Q: How can a binder cover a site that mixes greasy helix faces with charged side chains and exposed loop backbone? The target is a DUF732 domain-containing protein from Mycobacteriaceae.

Its sequence is: MHIRRGIAAVAAVCGSVLMAGTANADQYDFISDLDNSGVYYGSIVDMIDIGKELCHELRHGVSPSLVLGKLANTGFAPAEAAIVLMSAVNNMCLDVKPDVVAWARAQGYTGPV

The starting 69-residue minibinder is: WTRDEIPWVAGILAAHAAVTGSKEFRETAELPEENADDPEAVHEIRRAQHLKSGPEPLESYRRAPGSVQ

A model of the two together, with the target as the first chain:
């Protein structure tokens, strides 16, 4: 980066900030939550792709039960599947959290979310 | 699991068990509730989750049967 004329620094910085703020933070926060919860996964790339896919499914009206069943049949233990769902929703698709909460409430869950 | 996450994770497990009839999810949901005032509850949950099955590739997730119906 050459700052010869001292004029354009503000404009160039604005462009860089937009790219830095959007693409990857949510998915790595998801991975961080899995690490902190002790969920095992073989590949960061594959796990992020699963998170993206389940978010896509929930946004299109797929039941949280279908998502959990698919996670379990992929090889996650029941508690791991629930943690993956919770972590992906909280970090990558918070917009669907009301739908997931409503699903759990419909089954009698009354606690904190 | 942190103490703050236990109720919601158990709630998710119980909701799935209620929808599908899954014994495995129901039993897992009941572990924290059974031992809510017992520090051994966290240890027991970790012991039950010791299975180190890493996730399959994305295609395995897409093909996995999700319904127990």
């Amino acid at each position: 980066m050459h700052i010869r004329r001292g004029i354009a620094a503000v404009a160039a910085v604005c462009g860089s900030v937009l790219m830095a703020g959007t693409a990857n933070a949510d998915q790595y926060d998801f991975i961080s939550d899995l690490d902190n919860s002790g969920v095992y996964y073989g590949s960061i790339v594959d796990m992020i792709d699963i998170g993206k896919e389940l978010c896509h499914e929930l946004r299109h009206g797929v039941s949280p039960s279908l998502v959990l069943g698919k996670l379990a049949n992929t090889g996650f233990a029941p508690a791991e599947a629930a943690i993956v769902l919770m972590s992906a929703v909280n970090n990558m698709c918070l917009d669907v959290k009301p739908d997931v909460v409503a699903w759990a409430r419909a089954q009698g869950y009354t606690g904190p979310v | 699991w942190t103490r703050d996450e236990i109720p919601w994770v158990a709630g998710i497990l119980a909701a799935h068990a209620a929808v599908t009839g899954s014994k495995e999810f129901r039993e897992t949901a009941e572990l924290p509730e059974e031992n809510a005032d017992d520090p051994e509850a966290v240890h027991e949950i970790r012991r039950a989750q010791h299975l180190k099955s890493g996730p399959e590739p994305l295609e395995s997730y897409r093909r996995a049967p999700g319904s127990v119906q």

A: It has to bury nonpolar surface without stranding polar groups. Every structure and outcome here is a computed view of that interface, not a measurement.

Q: I name binder residues first, then the target residues they touch. Phe25 rests on Ala72 and Pro78, and Arg62 forms a salt bridge with Glu53. Is F25M+R62K a stronger binder, weaker, or unchanged?

A: Far weaker, by prediction. No reliable pose emerges, so contacts cannot show which replacement is responsible.

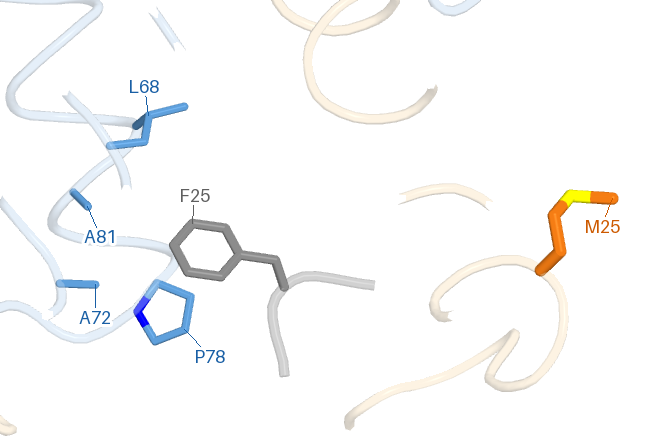
F25M overlaid on the earlier pose, with the old side chain gray, the new one orange, and target residues, including Ala72 and Pro78, blue. Only one of the repeated predictions is pictured each time, with dashes for its possible hydrogen bonds; only those that persist from model to model count as bonds in the text.

Q: His43 has no steady partner, and Glu56 touches Thr74. In which direction does H43R+E56K push binding?

A: Upward in the prediction, making this the running best. Arg43 also lacks a steady partner, while Lys56 keeps Thr74, adds Gly75 and Phe76, and hydrogen-bonds to Tyr40's backbone. Lysine's ability to donate that bond may help, though neither replacement is tested alone.

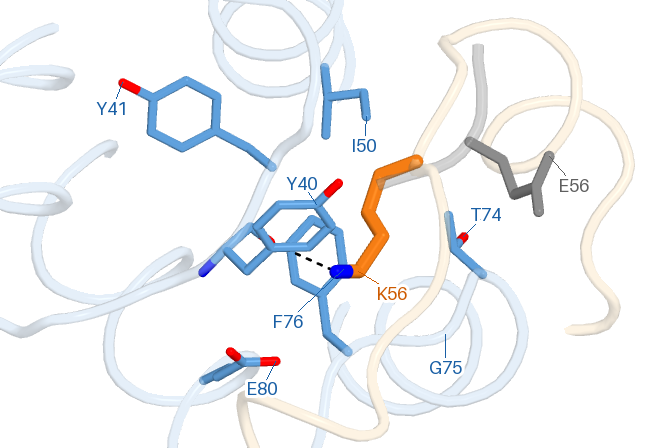
E56K beside target Tyr40, Thr74, Gly75 and Phe76.

Q: Pro7 lies against Pro112, and its backbone hydrogen-bonds to Tyr109. What is the binding outcome of P7L?

A: A large predicted reduction, with no dependable placement. Proline's rigid ring may shape the start of the binder's first helix.

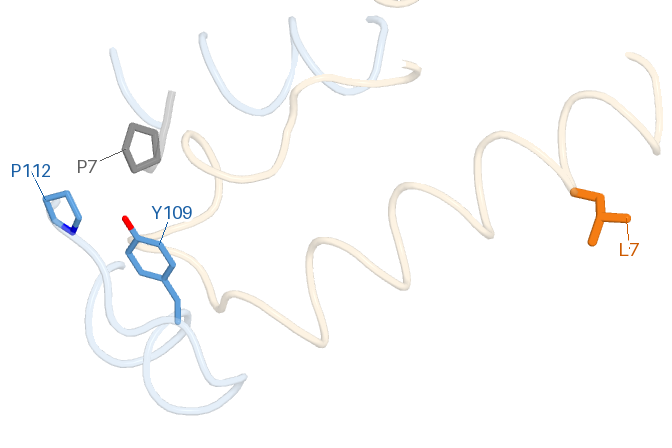
P7L overlaid on the earlier pose, near target Tyr109 and Pro112.

Q: Trp1 touches Ala79, and Leu58 touches Asp49 and Ile50. Does W1M+L58I gain or lose affinity?

A: It gains predicted affinity and becomes the running best. Met1 meets Ile83 and makes a backbone hydrogen bond to Ser37, while Ile58 adds Glu53. Flexible methionine may fit more easily, but either replacement could contribute.

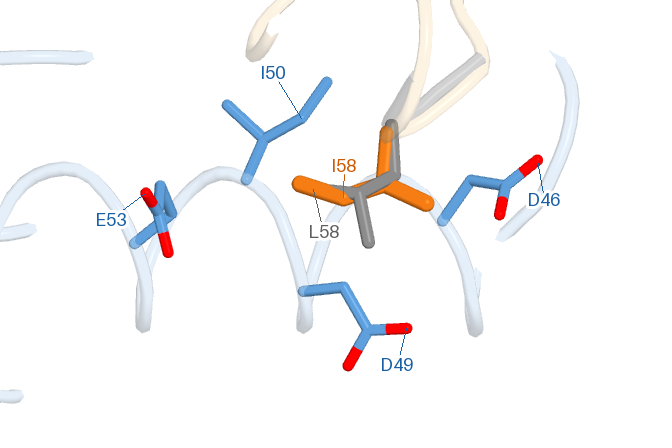
L58I beside target Asp49, Ile50 and Glu53.

Q: Tyr61 sits among Ile50, Glu53, Lys70 and Leu71 and hydrogen-bonds to Glu57. Is Y61F good or bad news?

A: Bad news: modelled binding suffers. Phe61 keeps the packing but loses the Glu57 bond, and binder Ala64 and Pro65 leave target Asn73. The hydroxyl probably helps position this binder loop.

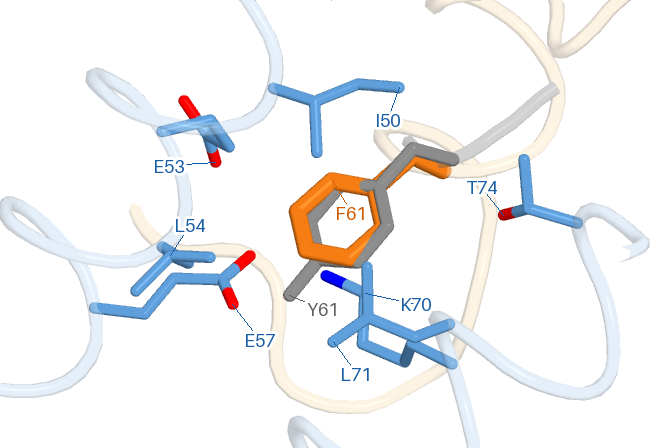
Y61F among target Ile50, Glu57, Lys70 and Leu71.

Q: His16 hydrogen-bonds to Ser65 and touches Leu68 and Trp103. Is H16Y stronger, weaker, or unchanged?

A: Essentially unchanged in the prediction, so His16 stays. Tyr16 loses the bond but adds Gly69, perhaps an even trade.

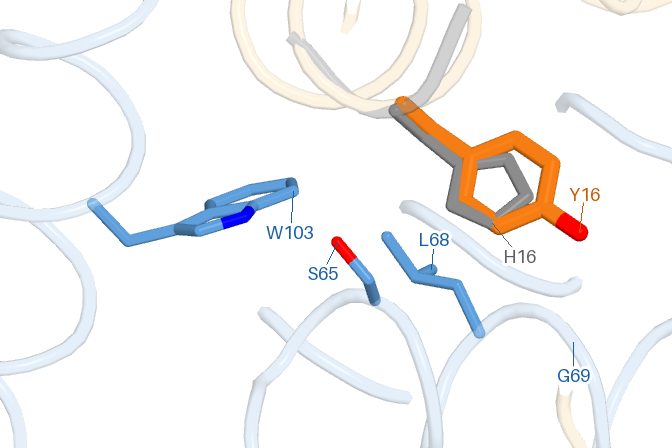
H16Y beside target Ser65, Leu68, Gly69 and Trp103.

Q: Glu24, in the second helix, leans on Pro78. Which way does E24D move binding?

A: Predicted binding stays put, and Glu24 remains. The shorter aspartate only grazes Pro78, suggesting that this contact matters little.

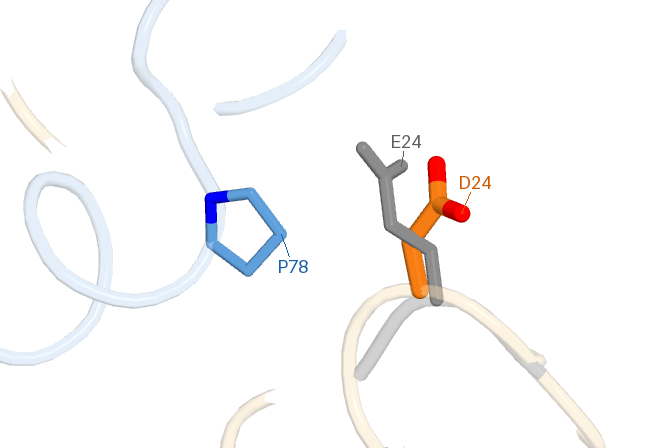
E24D near target Pro78.

Q: Val9, in the first helix, nestles against Ile83 and Met86. What comes of V9E?

A: A large drop in expected binding. No trustworthy pose results, plausibly because burying a charge against nonpolar side chains is costly.

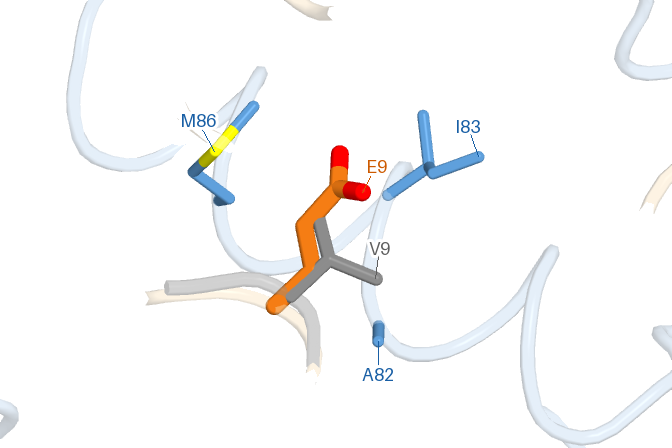
V9E beside target Ala82, Ile83 and Met86.

Q: Arg46, in the third helix, just brushes Gly38. Does R46V gain or lose affinity?

A: It gains computed affinity and becomes the running best. Val46 settles against Gly38, Val39 and Ile83, a patch that apparently suits a compact nonpolar group better than a long charged one.

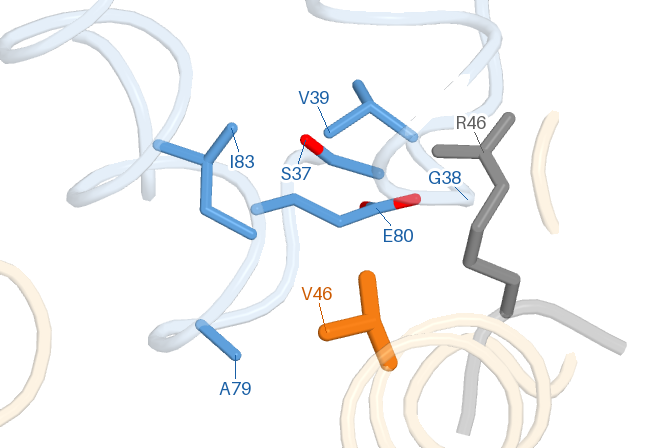
R46V near target Gly38, Val39 and Ile83, with the old binder overlaid on the new pose.

Q: Ser60 skims Thr74, while Tyr61 retains its packing and Glu57 bond. What news does S60Q+Y61D bring?

A: Bad news: predicted binding falls. Neither new residue holds a steady contact. Losing the ring and putting an acid near target Glu53 and Glu57 are likely causes, though this round cannot separate the replacements.

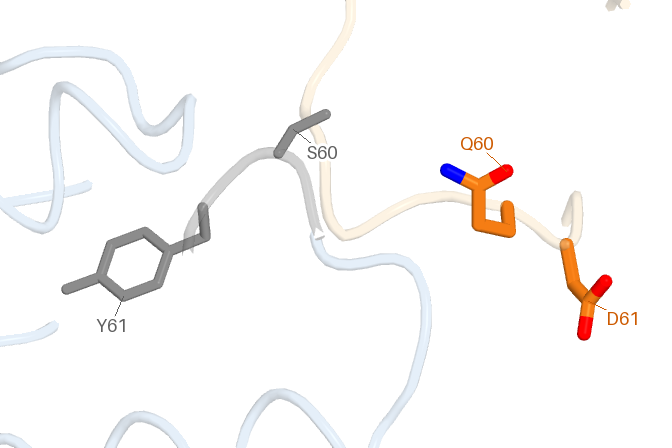
S60Q+Y61D, with the old binder overlaid on the new pose and no target residue close enough to draw.

Q: Met1 touches Ile83 and bonds through its backbone to Asn36 and Ser37; Gly54 grazes Tyr40 and Gly42. Is M1R+G54V stronger, weaker, or unchanged?

A: Weaker, as modelled. Both new residues make only glancing contacts, and binder Val46 loses its packing. Disruption around target Ile83 may explain it, with either replacement at fault.

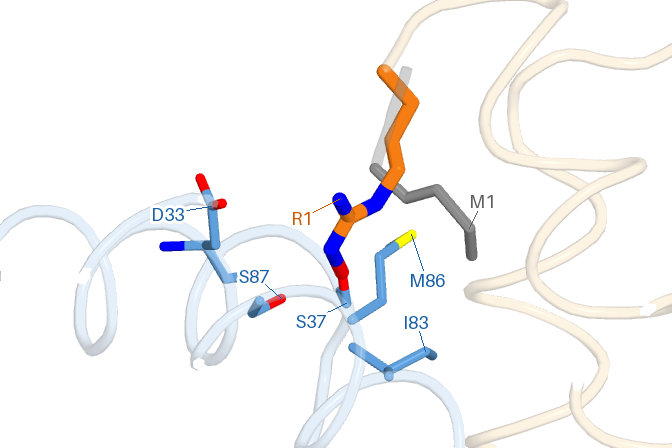
M1R near target Asp33, Ser37, Ile83 and Ser87.

Q: Phe25 rests on Ala72 and Pro78, and Ala64 on Lys70 and Asn73. Where does F25R+A64L push binding?

A: Sharply downward in the prediction. Leu64 keeps both partners, but Arg25 scarcely reaches its own, and binder His16 loses its bond to target Ser65. Both rounds that remove Phe25 fare badly, suggesting its ring matters, although neither isolates it.

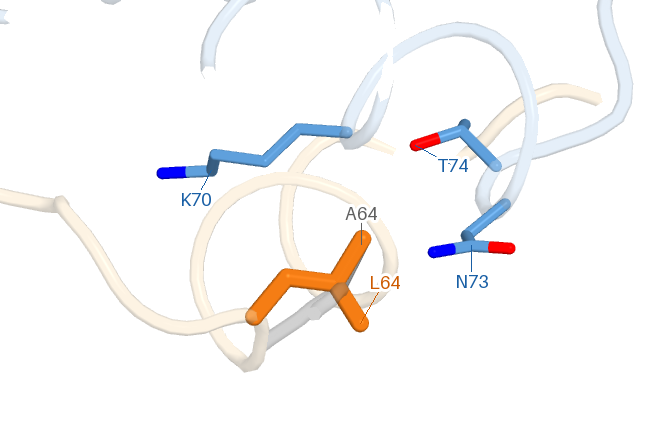
A64L beside target Lys70, Asn73 and Thr74.

Q: Glu5 touches Met86 and sits near the like-charged Asp33; Leu13 meets Pro78, Ala79 and Ala82. What is the outcome of E5R+L13F?

A: A large predicted reduction, despite a salt bridge from Arg5 to Asp33. Phe13 keeps the same partners, but binder Ile12 loses target Trp103. The bulkier ring may shift the helix, though the contacts leave the cause unsettled.

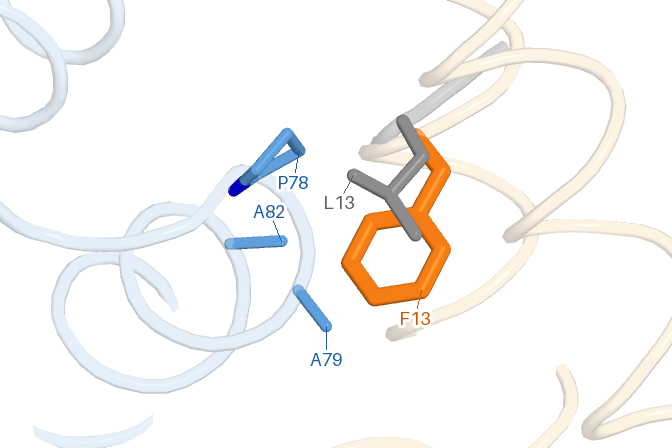
L13F against target Pro78, Ala79 and Ala82.

Q: Pro32, in the second helix, has no steady partner. Does P32F gain or lose affinity?

A: It gains modelled affinity and is the new running best. Phe32 reaches Ala79, and binder Arg43 now bonds to the backbone of target Asp35. Added nonpolar contact may help, as may removing proline from a helix.

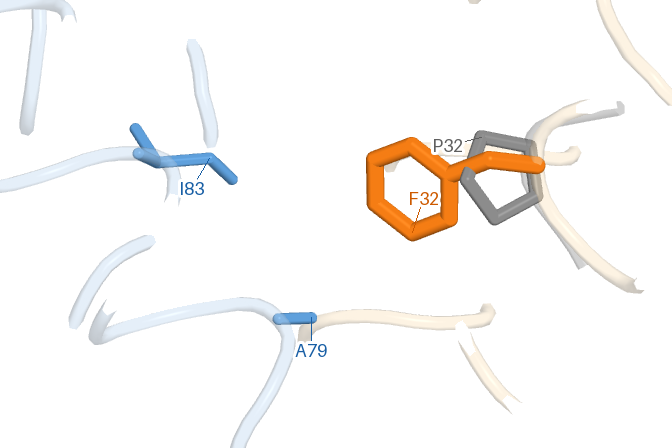
P32F near target Ala79 and Ile83.

Q: Ile58 currently lacks a steady contact, and Ser60 skims Thr74. Is I58S+S60H good or bad news?

A: Neutral news by prediction, so neither is kept. Ser58 hydrogen-bonds to Asp46, while His60 only brushes Thr74. The new bond may merely replace one with water.

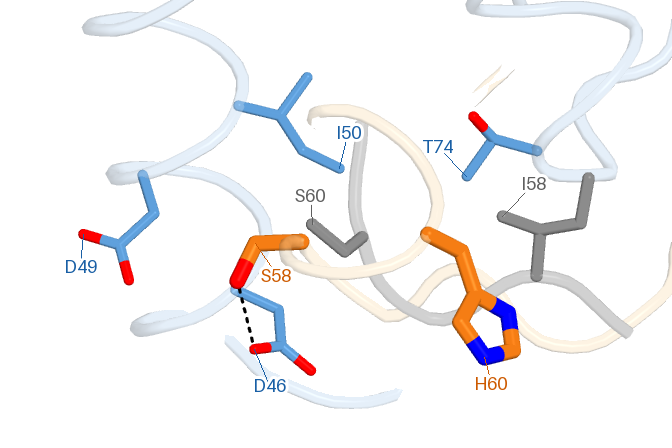
I58S+S60H near target Asp46 and Thr74, with the old binder overlaid on the new pose.

Q: Val19 touches Ser65 and Gln107, and Gly66 grazes the target helix around Lys70. Is V19Y+G66T stronger, weaker, or unchanged?

A: About unchanged, as computed, and the running best stands. Tyr19 keeps the same partners and Thr66 remains peripheral, so the extra bulk seems to add little.

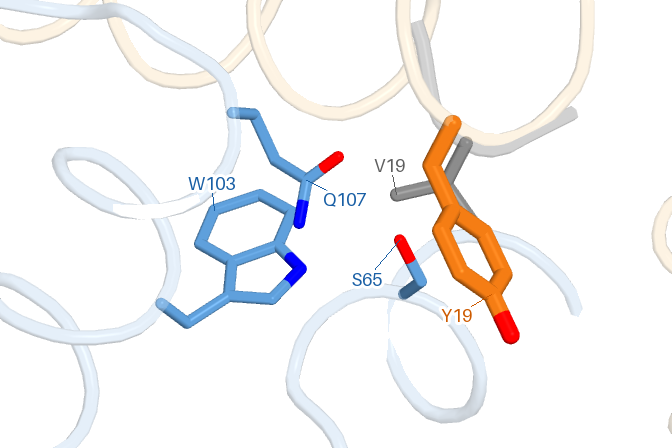
V19Y beside target Ser65, Trp103 and Gln107.

Q: Trp8 lies among Met86, Val100, Val101, Ala104, Tyr109 and Val113. In which direction does W8F push binding?

A: Nowhere much in the prediction, so Trp8 stays. Phe8 loses Val100 and Ala104 but gains Lys97 and a backbone hydrogen bond to Tyr109. Either aromatic ring apparently serves.

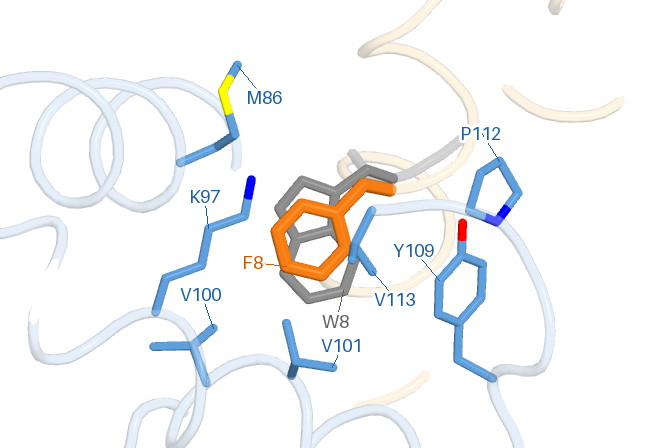
W8F among target Met86, Lys97, Val101 and Tyr109.

Q: Pro57, in a loop, has no lasting contact. What does P57R do to binding?

A: It brings a predicted improvement and is kept. Arg57 bonds backbone to backbone with Thr74, and binder Ile58 gains target Met47 and Phe76. Removing proline frees the backbone and supplies an amide hydrogen, which may matter more than the charge.

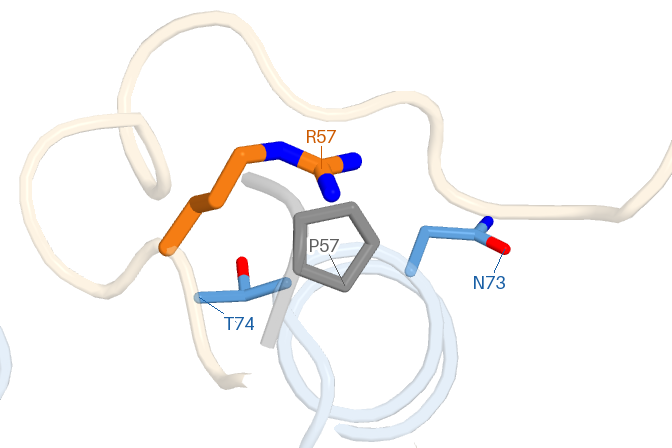
P57R near target Asn73 and Thr74, with the old binder overlaid on the new pose.

Q: Which design ranks highest overall?

A: The one carrying W1M+P32F+H43R+R46V+E56K+P57R+L58I. It ranks far above the start, with a confidently predicted interface.

Its sequence is: MTRDEIPWVAGILAAHAAVTGSKEFRETAELFEENADDPEAVREIVRAQHLKSGPKRIESYRRAPGSVQ

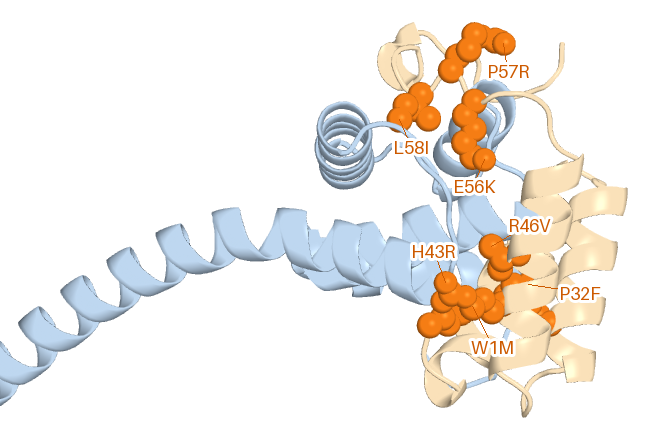
The final complex, with the target pale blue, the binder pale orange, and side chains that differ from the start as orange spheres.

Q: What does this target want from a binder?

A: The predictions favor a nonpolar face on the binder's first helix: Pro7, an aromatic at position 8, and aliphatic Val9, Ile12 and Leu13, covering the target around Ala82, Met86 and Trp103. Binder Phe25 and Phe32 extend that cover over target Pro78 and Ala79, while binder Met1 and Val46 meet target Ile83.

In the binder's long loop, they favor Lys56 near target Glu80, a backbone at position 57 free to bond with target Thr74, and Tyr61, with both its ring and its hydroxyl for target Glu57. Binder positions 16, 19 and 24 tolerate the alternatives tried.

They disfavor leucine at binder position 7 and an acid at 9. Less certainly, since these come from paired replacements, they also disfavor losing Phe25, enlarging Leu13, or putting a charge at position 1 or 61.